# Mutating a minibinder against a universal stress protein

The target was the universal stress protein from Halarsenatibacter silvermanii.

Target sequence: MEKILLAYDGSETCDKAVGKVSELAQDLNASVTVITVVESATSAPSLQNGYSSQREEKAREMAEKCAERIGIENVNIIAKEGNPAHLICNEAEKGDFDLVVMGERGKSRIKRFLIGSTTEKVVRQSKKSVMVVK

Starting binder sequence: HYERKARKFEALVDRLLEKGKNDPKELKAIRLFQRLGRRLLRQMLKEKGLFRATVYIRVKSGNHEMPFSNNPADANQ

The predicted pose of the binder on its target:
């Protein structure tokens, strides 16, 4: 059974990716894991456990809503705080995923003609195949 | 059009399969790409110019890139 890792951040292109993952998982009889990574606050160190829990909880809620939209059984959730490209690539390797799926752009300011920095880094750094939905 | 894209896709798959025919993990990755790409080609036939995706394939023989788009602007580029 193939294993798909969907990196979900709530962006428009990422929402398009949700629909494609739903179709692909059914056609390929693949499992799906949704990973949502929220970036750490960069201006001040957070309390190690408290702030991580709050941001991680928000990420988990986002990923859970995404998993409902996918509409297949047993969608797994990974919610983390940290560097998105690093954590996505690390999880794809550690979990032995076959395909990483991402949207072309993230939640940053509107960059209609620019690939998102997280997506570009994942494509560059991933040892696993990546599908970018535009 | 779609016929040219399908032939380019299948030719890439054939080259990858020949290079990886003696490595089971390599074959698994290539067969997944084959199934994924065939599904994406079917989706290109169904969607009214709004489907755009690129698959970046990571196999031992190298890194490859295959765009899948039914956007008329991409066909002219």
């Amino acid at each position: 059974m193939e294993k798909i890792l969907l990196a979900y951040d709530g962006s428009e292109t990422c929402d398009k990716a949700v629909g494609k993952v739903s179709e692909l998982a059914q056609d390929l009889n693949a499992s799906v894991t949704v990973i949502t990574v929220v970036e750490s606050a960069t201006s001040a160190p957070s309390l190690q456990n408290g702030y991580s829990s709050q941001r991680e909880e928000k990420a988990r809620e986002m990923a859970e809503k995404c998993a409902e939209r996918i509409g297949i059984e047993n969608v797994n959730i990974i919610a983390k705080e940290g560097n998105p490209a690093h954590l996505i690539c690390n999880e794809a390797e550690k979990g032995d995923f076959d395909l990483v799926v991402m949207g072309e752009r993230g939640k940053s300011r509107i960059k209609r003609f620019l690939i998102g920095s997280t997506t570009e880094k994942v494509v560059r750094q991933s040892k696993k195949s990546v599908m970018v939905v535009k | 059009h779609y016929e040219r894209k399908a032939r380019k896709f299948e030719a890439l798959v054939d080259r990858l399969l020949e290079k990886g025919k003696n490595d089971p993990k390599e074959l698994k990755a290539i067969r997944l790409f084959q199934r994924l790409g065939r599904r994406l080609l079917r989706q290109m036939l169904k969607e009214k110019g709004l489907f755009r995706a690129t698959v970046y394939i990571r196999v031992k023989s190298g890194n490859h890139e295959m765009p899948f788009s039914n956007n008329p602007a991409d066909a002219n580029q």

Every structure and effect described here came from a computed prediction of the interface, and none was measured.

## Design 1: L40N

When the starting binder underwent L40N, its complex with the target was predicted to form far less readily. Leu40, on the binder's second helix, had rested against target Met131, whereas asparagine found no lasting partner. The salt bridge from binder Glu47 to target Lys20 also disappeared. A short polar amide probably suited the greasy methionine poorly, and leucine stayed.

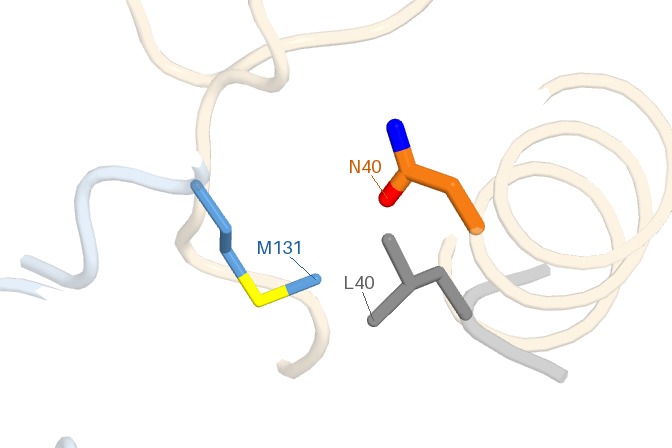
L40N beside target Met131, with the old side chain in gray, the new one in orange and the target in blue. Only one of the repeated predictions is pictured each time, with dashes for its possible hydrogen bonds; a bond that most other predictions lack is treated as absent in the text.

## Design 2: V13A, V55L and Y56A

Engineered into the starting binder, V13A, V55L and Y56A greatly loosened predicted binding and were dropped. On the binder's first strand, Val55 had touched target Met131, and Tyr56 had lain against target Val123, Val130 and Val132. Val13, in the first helix, had no stable contact. The variant could not be placed reliably, so lost strand packing was only a plausible cause.

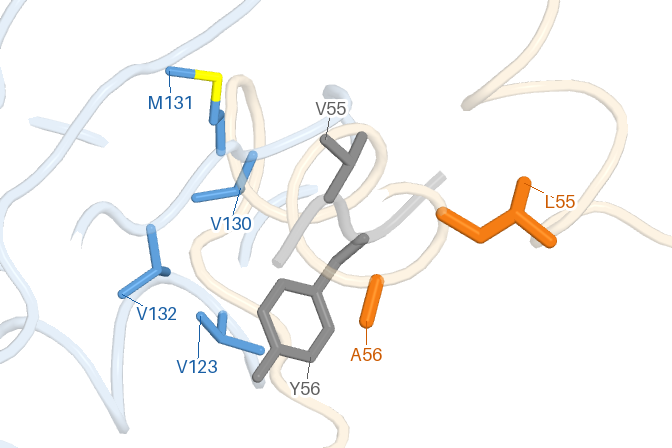
Y56A and V55L overlaid on the earlier pose, with target Val123, Val130, Met131 and Val132.

## Design 3: R42V and A53M

As far as modelled binding went, R42V with A53M was strongly detrimental, leaving the start as the best design so far. Binder Arg42, on the second helix, had no steady partner, and Ala53, on the first strand, only grazed target Met131, Val132 and Val133. No dependable pose emerged, and those sparse contacts did not explain the loss.

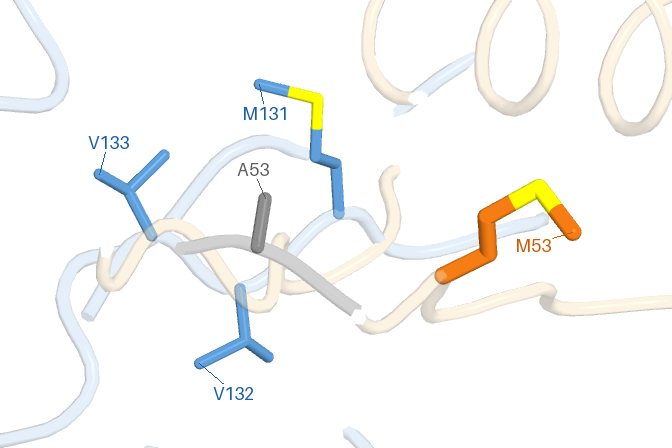
A53M superimposed on the earlier pose, near target Met131, Val132 and Val133.

## Design 4: L36V and A53W

Together, L36V and A53W made the binder bind better in the prediction. Where alanine had hardly reached the target, Trp53 spread across target Ala17, Lys20, Met131, Val132 and Val133. On the second helix, Val36 only brushed target Leu24 and Leu99, which leucine had packed against, and binder Glu47 and Phe51 let go of target Lys20.

The large indole ring may have buried enough nonpolar surface to outweigh those losses, although neither mutation was tested alone. Both were carried forward.

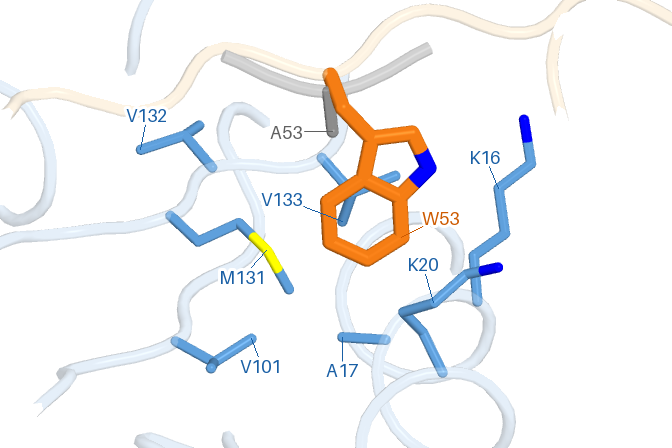
A53W among target Lys16, Ala17, Lys20, Val101 and Met131 to Val133.

## Design 5: Y56A

Carrying Y56A, the binder formed a predicted interaction far weaker than that of the best design so far. Tyr56 had covered target Val123, Val130 and Val132 while its backbone hydrogen-bonded to Val130. With alanine, the binder's placement became uncertain. Alanine can make the same backbone bond, so this version of the binder seemed to depend on the ring, which was retained.

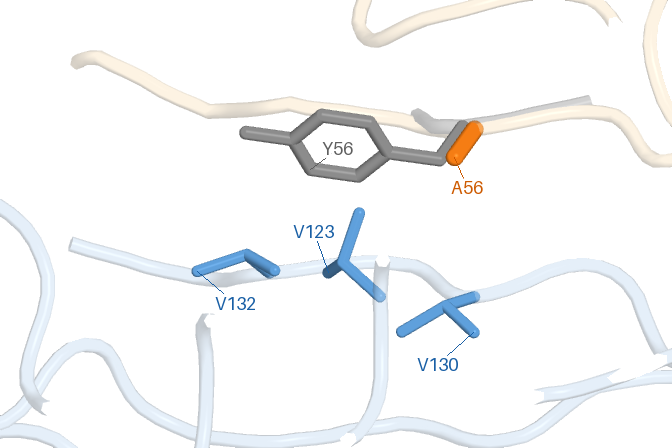
Y56A with target Val123, Val130 and Val132.

## Design 6: K28M, V36D and R39M

With K28M, V36D and R39M in the binder's second helix, the complex was expected to form far less readily, and none was kept. Lys28 had paired with target Asp98, and Arg39 with target Glu23 and Asp27, in salt bridges that methionine cannot make. Asp36 put a charge where valine had skimmed target Leu24, Leu28, Leu99 and Met131. Burying a carboxylate there could be costly, but no reliable structure emerged and the effects were inseparable.

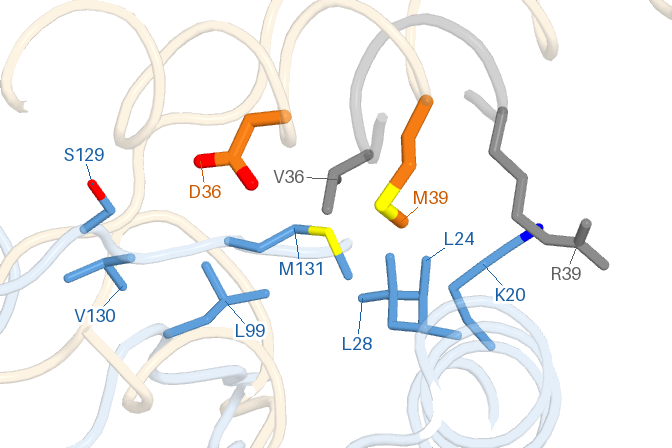
R39M and V36D laid onto the earlier pose, with target residues including Leu24, Leu28, Leu99 and Met131.

## Design 7: K28R and I57M

Introduced into the best design so far, K28R and I57M sharply loosened computed binding and were discarded. Arg28 preserved the salt bridge to target Asp98, and Met57, on the first strand, grazed target Ser129 as isoleucine had. Binder Leu40 slipped off target Lys20, and binder Trp53 off target Val132, but these shifts hardly accounted for so large a drop.

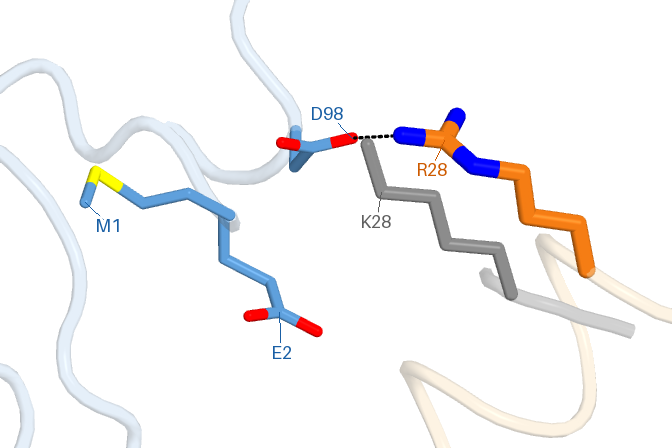
K28R near target Met1, Glu2 and Asp98.

## Design 8: V55L

For predicted binding, V55L alone was highly detrimental, so valine remained. Leu55 still lay against target Met131, but binder Trp53 lost target Ala17 and Val132, and binder Lys28 lost target Asp98. Renewed contacts from binder Glu47 and Phe51 to target Lys20 did not compensate. Leucine branches farther from the backbone than valine, and its particular shape may have disturbed the neighbouring packing.

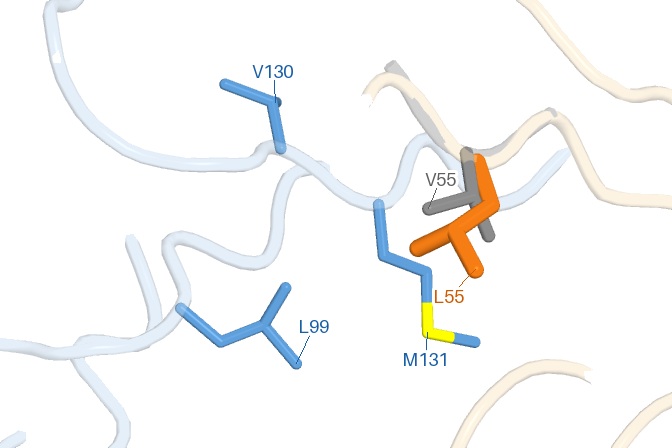
V55L beside target Leu99, Val130 and Met131.

## Design 9: L40E, W53L and V55F

The mutations L40E, W53L and V55F left modelled binding about the same and were not adopted. Glu40 replaced leucine's packing against target Lys20 with a salt bridge. Leu53 held only target Lys20 and Met131 from the tryptophan's broad footprint, while Phe55 reached beyond target Met131 to Leu99 and Ser129. Gains and losses may have cancelled, and bulk alone seemed not to have been the trouble with Leu55.

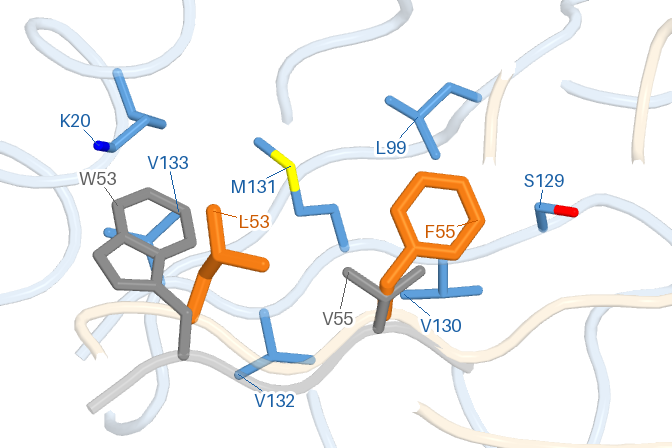
W53L and V55F with target Lys20, Leu99 and Ser129 to Val133.

## Design 10: L32M, Q43Y and R52G

Bearing L32M, Q43Y and R52G, the binder had a far weaker computed interaction than the best design so far, which stood. On the second helix, Met32 kept target Glu2 and Asp98 but lost Leu28, while Tyr43 gained packing against target Glu23 and Leu24 and a hydrogen bond to Asp27. Binder Arg39 lost its salt bridge to that aspartate. Gly52 kept the backbone bond to target Lys134 without arginine's packing, and may have made the first strand too flexible, though no mutation could be singled out.

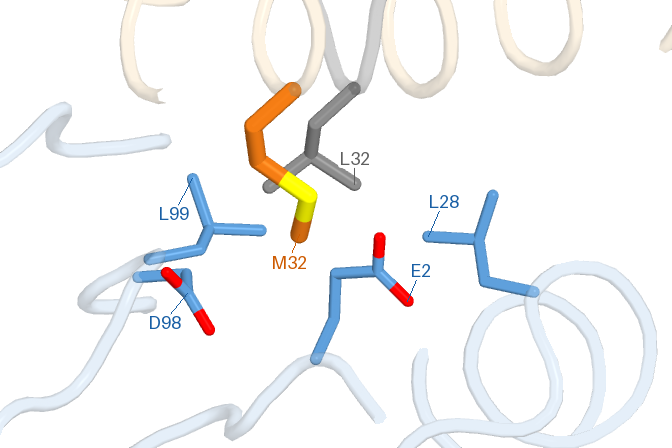
L32M among target Glu2, Leu28, Asp98 and Leu99.

## Design 11: N63L

Once the binder underwent N63L, its complex was predicted to form more readily, and the mutation was carried forward. Asn63, on the second strand, had made no persistent contact, whereas leucine lightly touched target Val123. Binder Arg58 gained a hydrogen bond to the backbone of target Arg124 and stopped packing against Ser129. The new contact was small, so the benefit may have come partly from settling the binder's strands.

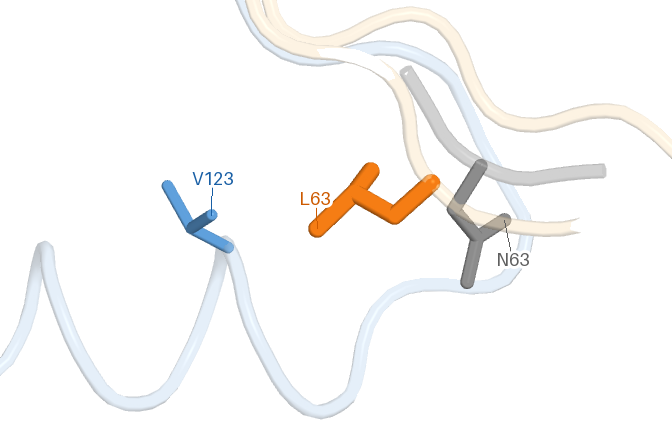
N63L next to target Val123.

## Design 12: W53A and Y56A

Built into the best design so far, W53A and Y56A greatly loosened predicted binding and were set aside. Ala53 gave up the tryptophan's contacts with target Ala17, Lys20 and Val101, and merely skimmed Met131 to Lys134. Ala56 kept its backbone bond to target Val130 but no longer covered Val123 and Val132. Binder Arg58 also lost its hold on target Lys128 and Ser129. Removing both rings probably left too little nonpolar contact.

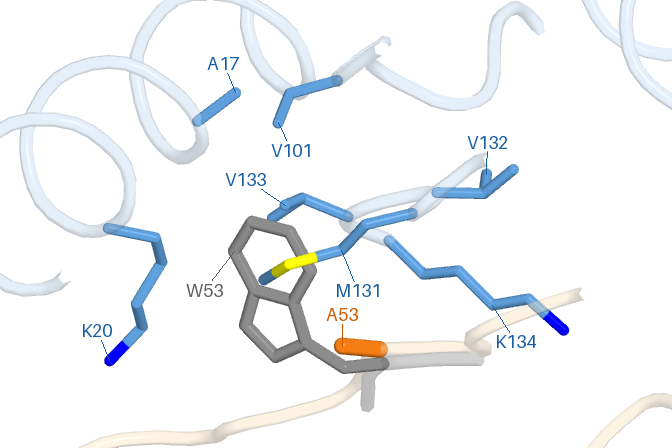
W53A with target Ala17, Lys20, Val101 and Met131 to Lys134.

## Design 13: Y56N and R58Y

In terms of expected binding, Y56N with R58Y was severely detrimental, and neither was kept. Arg58, on the first strand, had hydrogen-bonded to the backbone of target Val123, Arg124 and Ser126, at the end of a helix. Tyrosine cannot reproduce that spread of donors, and Asn56 lacked the ring that had covered target Val123 and Val132. Either change could have mattered, and the variant had no trustworthy pose to inspect.

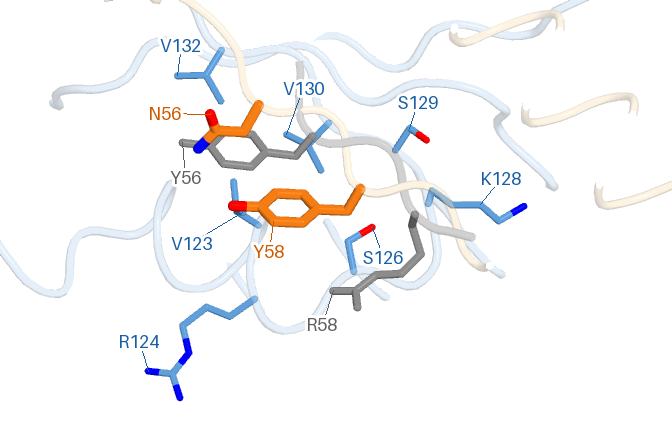
R58Y and Y56N overlaid on the earlier pose, with target residues including Val123, Arg124, Ser126 and Val132.

## Design 14: R39F, W53A and Y56A

Combined, R39F, W53A and Y56A made the binder bind better in the prediction, and all three were carried forward. Phe39 exchanged arginine's salt bridge with target Asp27 for packing against Glu23 and Leu24. Both alanines again gave up the rings' packing, with Ala56 keeping its backbone bond to target Val130. Binder Arg42 now paired with target Asp27, and binder Glu47 and Phe51 returned to target Lys20, although binder Lys28, Leu40 and Val55 lost contacts.

This variant differed from design 12 only by R39F, so that mutation turned a large predicted loss into a gain. The phenyl ring probably seated the second helix better on target Leu24, easing the need for aromatics on the strand. Whether the alanines themselves helped was not tested.

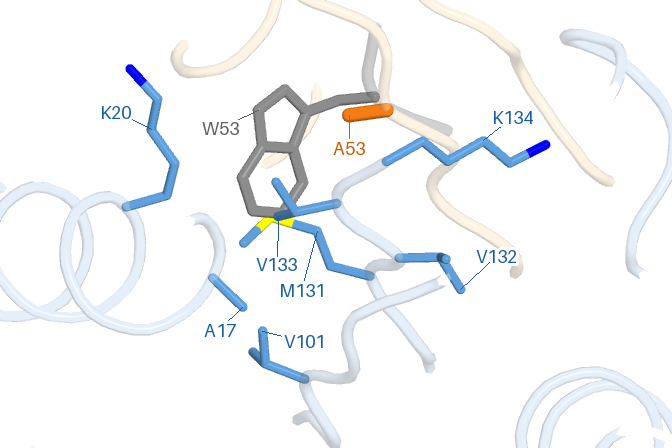
W53A near target Ala17, Lys20, Val101 and Met131 to Lys134.

## Design 15: F39L, L40I and Q77E

Carrying F39L, L40I and Q77E, the binder made a far weaker modelled interaction than the best design so far, and the set was dropped. Leu39 kept target Leu24 but shifted from Glu23 to Asp27 and Leu28, and binder Arg42 lost its bridge to Asp27. Ile40 still met target Met131, while the terminal Glu77 lost glutamine's contact with target Lys111. The result fitted a preference for a ring at position 39 without isolating it.

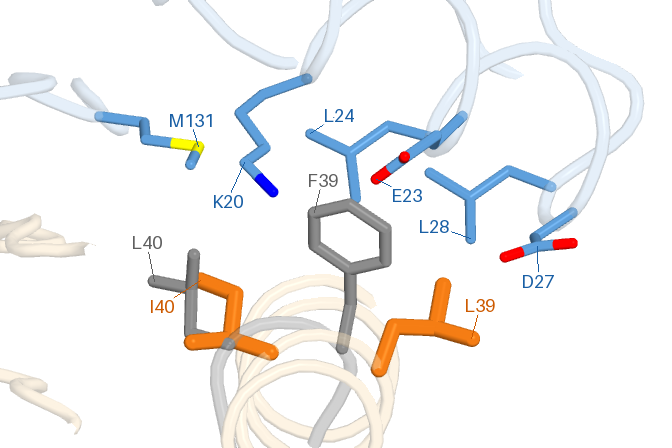
F39L and L40I among target Lys20, Glu23, Leu24, Asp27, Leu28 and Met131.

## Design 16: L50H, I57N and E65D

After L50H, I57N and E65D, the complex was predicted to form far less readily, and none was retained. Asn57 turned a glancing contact with target Ser129 into a hydrogen bond. His50, in a loop, lost a light touch on target Lys16, and Asp65, on the second strand, no longer brushed target Lys111, Phe113 and Val123. These marginal contacts did not explain the size of the loss.

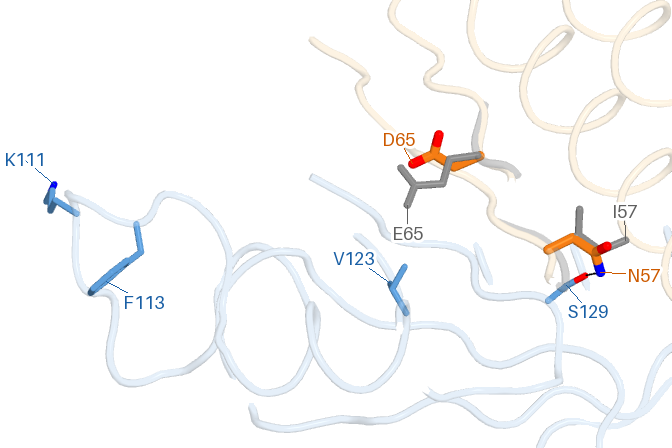
I57N and E65D with target Lys111, Phe113, Val123 and Ser129.

## The final design and what the predictions favored

Design 14 ranked highest overall, with predicted binding far better than the start and a confidently modelled interface. It carried L36V, R39F, Y56A and N63L, position 53 having returned to alanine.

Final binder sequence: HYERKARKFEALVDRLLEKGKNDPKELKAIRLFQRVGRFLLRQMLKEKGLFRATVAIRVKSGLHEMPFSNNPADANQ

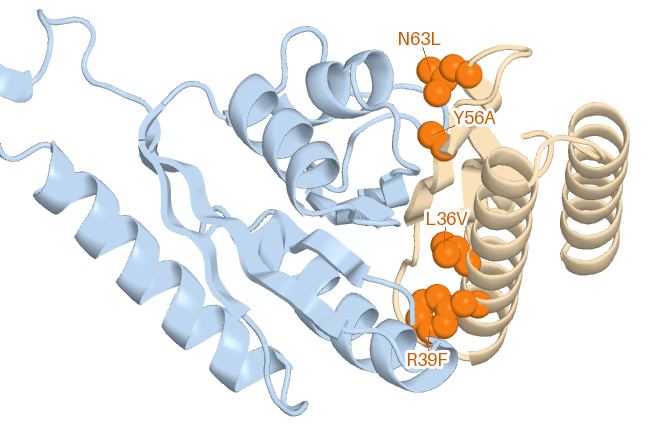
The whole final complex, with the target in pale blue, the binder in pale orange and side chains that differ from the start as orange spheres.

The predictions favored a binder that held this target with both a strand and a helix. Binder positions 52, 54 and 56 paired backbone to backbone with target Lys134, Val132 and Val130, and Arg58 bonded to the backbone of target Arg124 and Ser126. Single mutations supported valine over leucine at binder position 55, and leucine over asparagine at 63.

On the binder's helix, the favored arrangement put nonpolar side chains at 32, 36 and 40 toward target Leu28 and Met131, and phenylalanine at 39 against target Glu23 and Leu24. Complementary charges lay alongside, with binder Arg42, Lys46 and Glu47 meeting target Asp27, Glu23 and Lys20, respectively.

The predictions disfavored asparagine at binder position 40, and removal of the Tyr56 ring unless Phe39 was present. Aspartate at 36, leucine at 39, glycine at 52 and replacements of Ile57 or Arg58 also appeared in much poorer designs, but only alongside other mutations, so the case for avoiding each was less certain.